The target was the ribosomal protein eL8/eL30/eS12/Gadd45 domain-containing protein.

Target sequence: MTEEVNPKAYPLAEQALTSKIMTLIQQAVNYKQLRRGANEATKTLNRGLSEFIVMAADAEPIEIILHLPLLCEDKNVPYVFVRSKQALGRACGVSRPIVACSVTIDEGSQLKSQIVSIQQEIERLLV

Starting antibody Fv, with VH and VL each numbered sequentially: VH: QVQLVQSGAEVKKPGASVKVSCKASGYTIEKYSLHWVRQAPGQGLEWMGYILPIYDLAKYNEKFKGKATMTSDTSASTAYMELSSLRSDDTAVYYCARRVLRSGAYDYWGQGTTVTVSS VL: DIVMTQSPSTLSASVGDRVTITCKASQSLGTKVAWYQQKPGKAPKLLISDASSLQSGVPSRFSGSGSGTEFTLTISSLQPDDFATYFCQQGKTSEATFGQGTKLEIK

Structure prediction before any mutation:
Amino acid sequence: MTEEVNPKAYPLAEQALTSKIMTLIQQAVNYKQLRRGANEATKTLNRGLSEFIVMAADAEPIEIILHLPLLCEDKNVPYVFVRSKQALGRACGVSRPIVACSVTIDEGSQLKSQIVSIQQEIERLLV
Amino acid sequence: QVQLVQSGAEVKKPGASVKVSCKASGYTIEKYSLHWVRQAPGQGLEWMGYILPIYDLAKYNEKFKGKATMTSDTSASTAYMELSSLRSDDTAVYYCARRVLRSGAYDYWGQGTTVTVSS
Amino acid sequence: DIVMTQSPSTLSASVGDRVTITCKASQSLGTKVAWYQQKPGKAPKLLISDASSLQSGVPSRFSGSGSGTEFTLTISSLQPDDFATYFCQQGKTSEATFGQGTKLEIK
């Protein structure tokens, strides 16, 4: 739990929250509420379509995704880092590493209660 | 208890610069964006920009680009705003304020720093 | 840029009165409006966030309502401590904009 993590990967989800996030991402793929990649995350934020953003703390260099926290601040969108781009890729349903993804808005989504719960947990980390 | 404590009042001549500090306690400064808002005498509140200390990145209102520089020292839990090339219309009270991400509201404010520019 | 138009600019009232201050936005904000009280020589104090959520420690005589483009702050029974200037603020973007203020004066 005290393993080295880039200090700029803030806020960092602890193990229990990471597991909840990864499970929700897998479901979001099936409901077509997931956009993979930093570019797609940027587009959803600019369009006002993002519920929250997940990033990988082991992105190298991490600076390639740091525009996302700023954009999230600008759009009032919760954001969080998880430790592993490999694990994030697997949750997103691909075999390649993923450094960022966006869980998107869908009115009437069956994922709504889980999304709200995770947003609240992320907001507690940012307090 | 969350507190933002600002540096004291400054009297400056035109052309000088001033650096205002904002020391945070009761929370971790890098966990929030810290915004600067000014209030000229008898006027309303005007947003100037913010610093996001964890990334050492700032965003400025276009009006204040080139005038204001926002920085932070996370080891000292302190944010700074420097105003350069002061003119008389820079006379104002300058506030730092913490923004709550989800609501976009400013839940804690510094006490304000009066900067007076006179010849 | 989101413009916040606040009315009235000055309001005279007596202790015990019910007062209402209105703020209109140039575009829809959902509920992303905050209200502040400011006394002379003091920093603004947050009263209401998200249009209607009362901040801890703020008296229950303060309330907020509205969504979209029109928002109100209401003081149900004015007290001597309530004579101050009030501001609305849009919180939809990080580039906050404020109403010009309403000065609440004793009649």

Every structure and binding effect here was predicted by computer, and none was measured at the bench.

The first candidate changed VH Arg99 to Tyr, VL Gly91 to Ala and VL Glu95 to Ser. By the model, it was less likely to bind than the start, which remained the working design. Arg99 had hydrogen-bonded to the backbone of target Glu73, and the Gly91 backbone to target Asn76, while Glu95 had no regular partner. The edited antibody could not be placed reliably, so the cause stayed unknown.

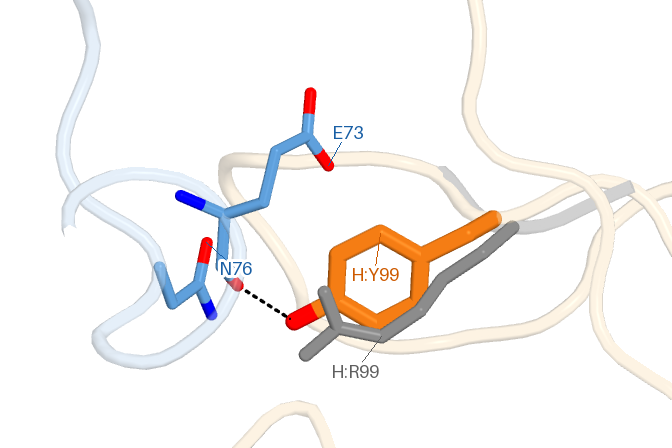
VH Arg99 to Tyr near target Glu73 and Asn76, with the old side chain gray, the new one orange and target residues blue. The close-ups each come from a single predicted structure, whose polar contacts are dashed; the description keeps to bonds found in a majority of the models.

Next came VH Tyr32 to His, VH Ser33 to Arg and VL Ser94 to Ala. The model found this candidate more likely to bind, and it became the working design. Where serine had hydrogen-bonded to target Glu73, a helix residue, the longer, positive Arg33 formed a salt bridge and also reached the backbone of target Leu126. That plausibly outweighed the losses: His32 kept target Val127 but released Leu126, and Ala94 gave up a side-chain bond to target Asp74 while keeping the backbone one.

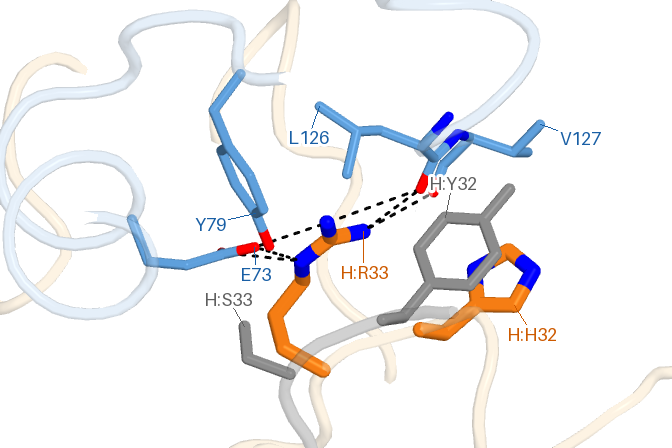
VH Ser33 to Arg and Tyr32 to His, with target Glu73, Leu126 and Val127.

Changing VH Glu30 to Ile, in CDR-H1, made predicted binding more likely, and the edit was kept. Glutamate had only grazed target Tyr10, and isoleucine found no stable partner, so direct contacts did not explain the gain. Elsewhere, VH Arg99 picked up a hydrogen bond to target Asn76.

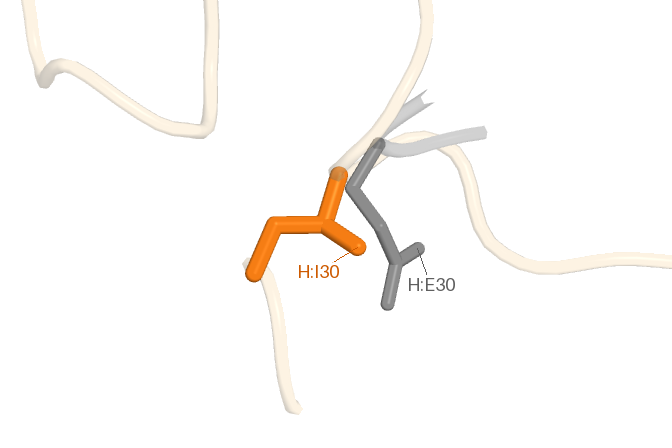
VH Glu30 to Ile, with no target residue near enough to draw.

With VH Lys31 to Arg and VH Arg33 to Tyr, the antibody was far less likely to bind, by the model. Position 31 still rested on target Tyr10. Tyr33 lay against target Leu70 and Glu73, but a neutral ring could not replace the salt bridge, and the bond to target Leu126 also disappeared. Those losses seemed the likelier cause.

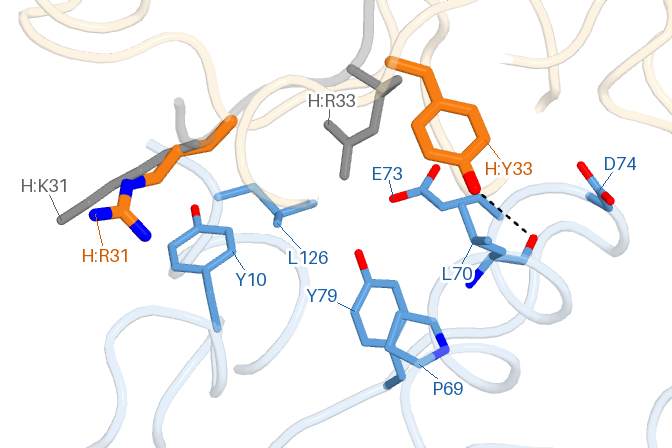
VH Arg33 to Tyr and Lys31 to Arg, with target Tyr10, Leu70 and Glu73.

Another candidate combined VH Ile54 to Trp, Asp56 to Glu and Leu101 to Thr, and the model judged it much less likely to bind. Trp54 added target Leu126 to its Tyr10 contact, while position 56 stayed unengaged. In CDR-H3, the small, polar Thr101 left target Glu73 and Tyr79 for Val77, Pro78 and Glu123. VH Arg33 and Tyr50 both lost bonds to the target backbone, suggesting that the new contacts came with a poorer overall fit.

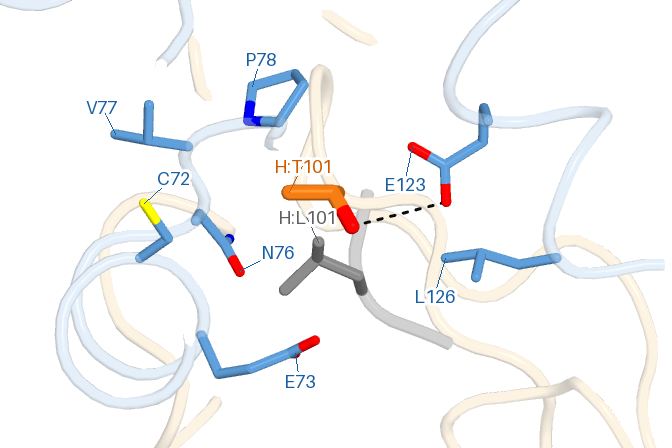
VH Leu101 to Thr among target Glu73, Asn76, Pro78 and Glu123.

On its own, VH Leu101 to Val lowered the modelled likelihood of binding. Like threonine, valine kept target Asn76, lost Glu73 and Tyr79, and bonded through its backbone to Glu123. Both short, branched side chains apparently lacked leucine's reach.

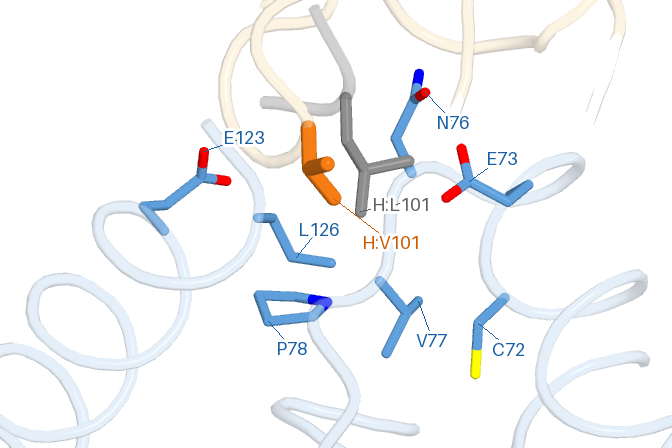
VH Leu101 to Val, with target Glu73, Asn76, Glu123 and Leu126.

VH Arg33 to Ser, VH Tyr55 to Leu and VL Val33 to Leu gave a candidate that was less likely to bind, by the model. Serine reduced the salt bridge with target Glu73 to a hydrogen bond. Leu55 gained target Leu70 but lost Pro69 and, having no hydroxyl, the bond to the Tyr10 backbone. The VL position made no lasting contact either way, so suspicion fell on the VH edits.

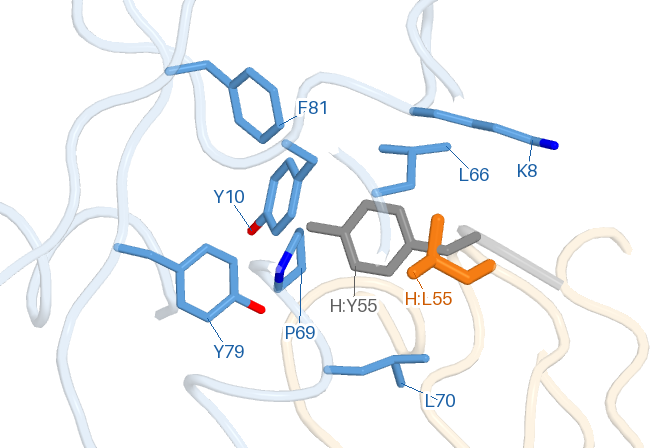
VH Tyr55 to Leu, with target Lys8, Tyr10, Leu66, Pro69 and Leu70.

In CDR-L3, VL Ala94 to Leu left the antibody far less likely to bind in the model. Alanine had sat against target Asp74, their backbones hydrogen-bonded. Leucine merely brushed target Glu73 and Asn76, and VH Tyr50 lost its hold on target Leu70 and Glu73. The bulkier side chain probably prevented the close approach that serine and alanine allowed.

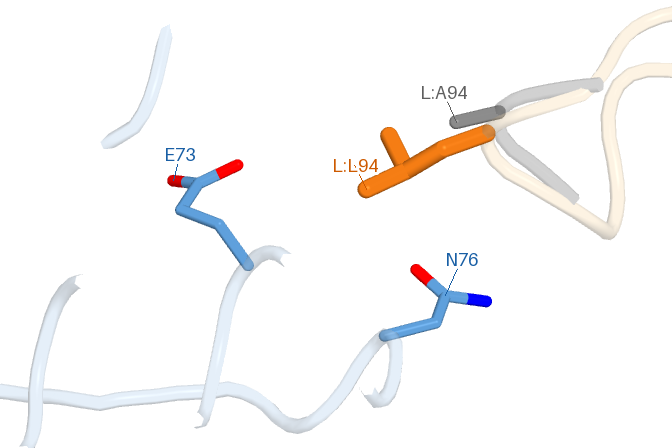
VL Ala94 to Leu near target Glu73 and Asn76, with the old binder overlaid on the new pose.

Then came VH Tyr50 to Phe, Tyr55 to Trp and Arg99 to Tyr, which the model rated less likely to bind. Without its hydroxyl, position 50 lost hydrogen bonds to target Asp74 and the Leu70 backbone. Trp55 covered more surface but dropped the bond to target Tyr10, and Tyr99 hardly reached target Asn76. Every edit removed hydrogen bonding, so none could be singled out.

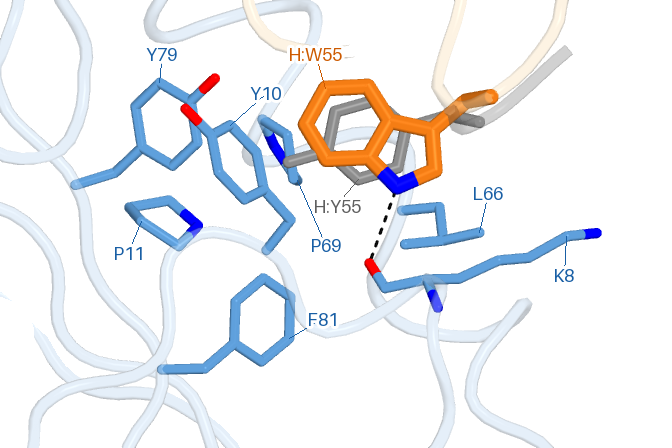
VH Tyr55 to Trp, with target Lys8, Tyr10, Leu66, Pro69 and Tyr79.

After VH Arg33 to Ser, VH Leu101 to Lys and VL Gly91 to Ala, binding was predicted to be less likely. Ser33 scarcely met target Glu73, and Lys101 lay on target Tyr79 and Leu126, away from Glu73 and Asn76. Target Asn76 also lost its bonds to VL positions 91 and 92 and VH Arg99, so that whole stretch seemed to have loosened.

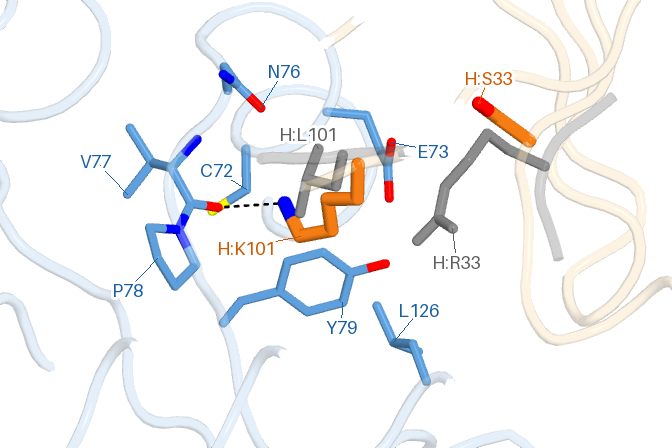
VH Leu101 to Lys and Arg33 to Ser, with target Glu73, Asn76, Tyr79 and Leu126.

A candidate carrying VH Arg33 to Val, VH Tyr50 to Val and VL Lys92 to Leu was less likely to bind, by the model. Val33 touched target Glu73 without pairing with its charge, and Val50 fell out of contact. Leu92 preserved the backbone bond to target Asn76, which pointed toward the valines as the problem.

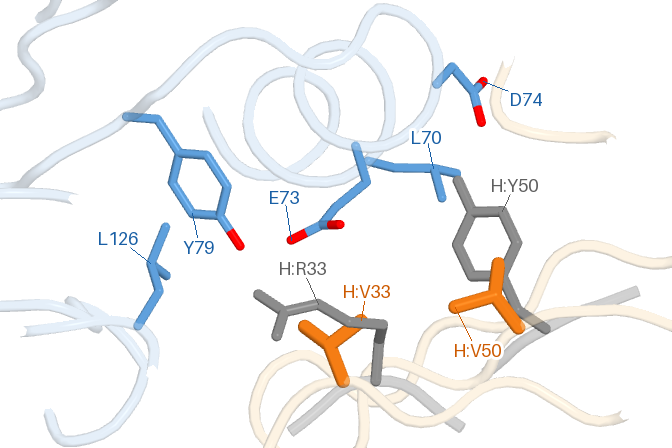
VH Arg33 to Val and Tyr50 to Val, facing target Leu70, Glu73 and Asp74.

The single CDR-H2 edit VH Lys59 to Tyr made modelled binding far less likely. Lysine had formed a salt bridge with target Asp74, whereas tyrosine only skimmed target Leu70. VH Tyr50 lost its bond to the same aspartate, which appeared to need a positive partner.

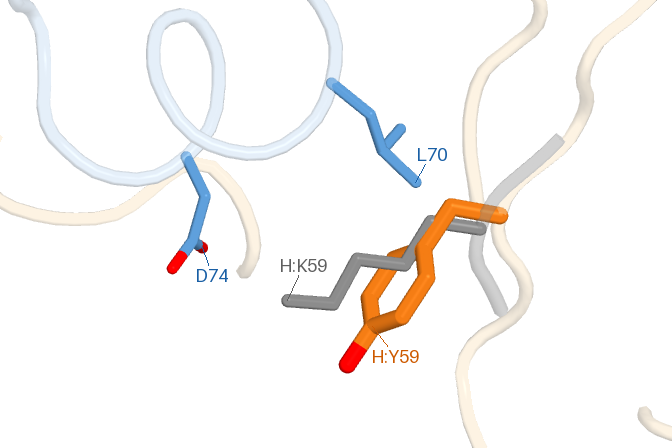
VH Lys59 to Tyr beside target Leu70 and Asp74.

VH Arg102 to Lys was paired with VL Glu95 to Gln. The result was more likely to bind, by the model, and became the working design. Lys102 stayed against target Glu123, though without arginine's salt bridge in this prediction, and position 95 remained unengaged. Elsewhere, VH Leu57 regained target Leu70, and VH Arg99 the backbone of target Glu73. Removing a negative charge may have suited this acidic site, but neither edit was tested alone.

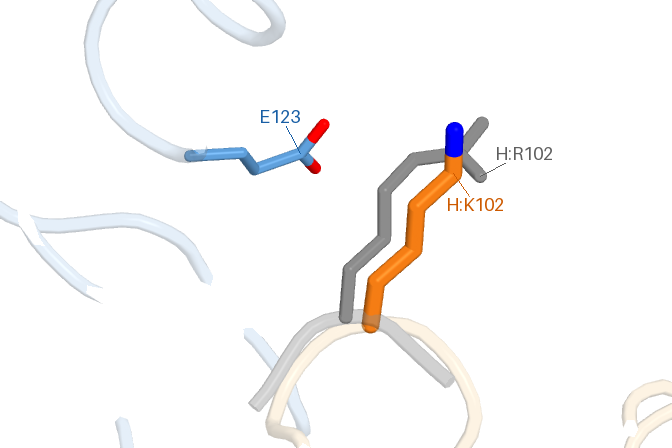
VH Arg102 to Lys beside target Glu123.

For VH Tyr55 to Glu, the model said binding was less likely. The ring had nestled against target Lys8, Leu66 and Pro69 while bonding to the Tyr10 backbone. Glutamate made only glancing contacts, presumably a poor match for this largely nonpolar patch.

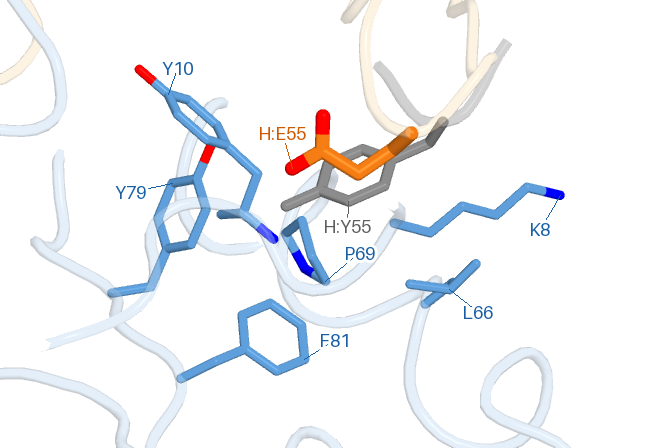
VH Tyr55 to Glu, with target Lys8, Tyr10, Leu66 and Pro69.

Together, VH Thr28 to Ser, VH Ile54 to Val and VL Gly91 to Ala raised the predicted likelihood of binding, and all entered the working design. Position 28 had no consistent partner, Val54 still leaned on target Tyr10, and Ala91 kept the backbone bond to target Asn76. Apart from VH Leu101 settling against target Tyr79, the contacts offered little explanation.

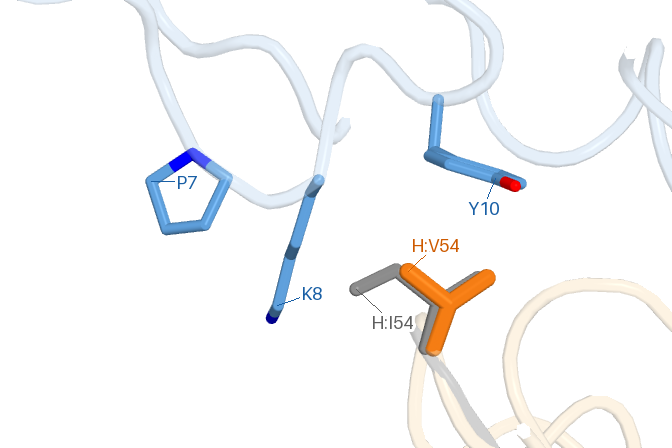
VH Ile54 to Val, with target Pro7, Lys8 and Tyr10.

VH Gly104 to Pro, in CDR-H3, left the antibody about as likely to bind, by the model, and was not adopted. Proline pressed against target Asn76, which glycine had hardly reached, but VH Leu101 lost target Tyr79. The two effects may have cancelled.

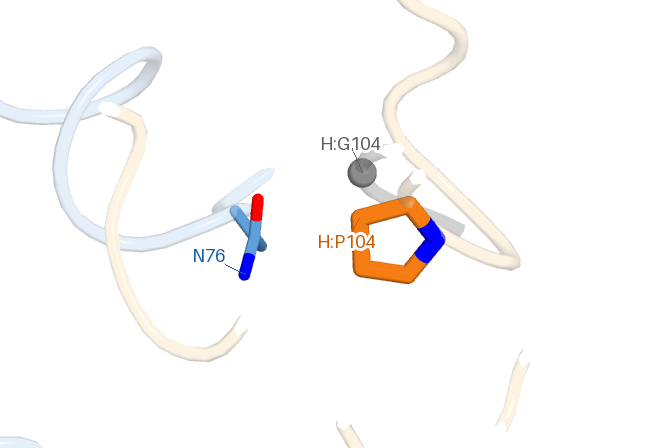
VH Gly104 to Pro beside target Asn76.

Returning VH His32 to Tyr made little difference to the modelled likelihood of binding, so histidine stayed. Either ring rested on target Val127. Packing slipped between VH Lys59 and target Asp74, and between VH Leu101 and target Tyr79, without an evident cost.

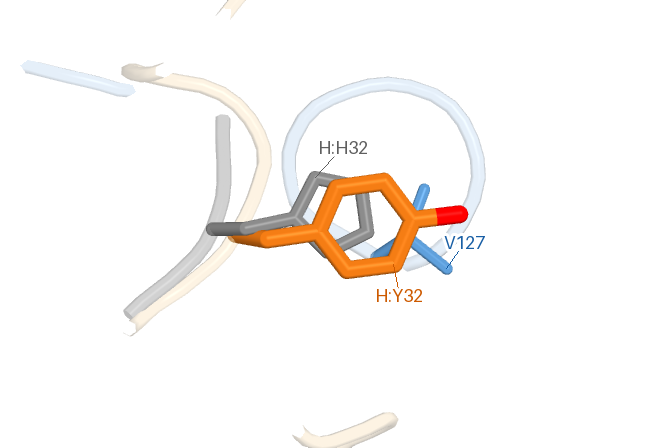
VH His32 to Tyr beside target Val127.

The best design overall therefore carried VH Ser28, Ile30, His32, Arg33, Val54 and Lys102, with VL Ala91, Ala94 and Gln95. By the model, it was far more likely to bind than the start. In its confidently predicted interface, VH Ile30 did touch target Tyr10, VH Lys102 did form a salt bridge with target Glu123, and VH Arg33 bonded to the target backbone at Val127.

Final sequence: VH: QVQLVQSGAEVKKPGASVKVSCKASGYSIIKHRLHWVRQAPGQGLEWMGYILPVYDLAKYNEKFKGKATMTSDTSASTAYMELSSLRSDDTAVYYCARRVLKSGAYDYWGQGTTVTVSS VL: DIVMTQSPSTLSASVGDRVTITCKASQSLGTKVAWYQQKPGKAPKLLISDASSLQSGVPSRFSGSGSGTEFTLTISSLQPDDFATYFCQQAKTAQATFGQGTKLEIK

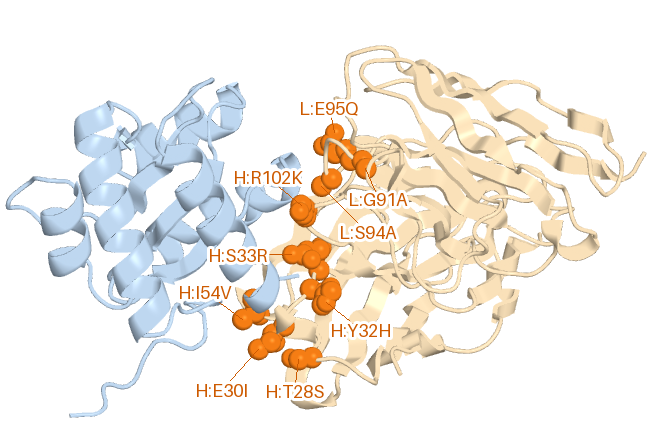
The whole final complex, with the target pale blue, the binder pale orange and side chains that differ from the start as orange spheres.

What did this target want? The predictions favored positive side chains opposite its acidic helix residues: VH Arg33 for Glu73, VH Lys59 for Asp74 and, less certainly, VH Lys102 for Glu123. They favored tyrosines at VH 50 and 55, able both to pack and to hydrogen-bond, and leucine at VH 101 to reach target Tyr79. A small residue at VL 94 let the backbone meet target Asp74, while VH Arg99 and the backbones of VL 91 and 92 held target Asn76.

The edits to avoid, by the model, were those that removed the charge at VH 33 or 59, replaced those tyrosines, shortened VH 101 or crowded VL 94, although the evidence for VH 33 and 50 came only from combined edits.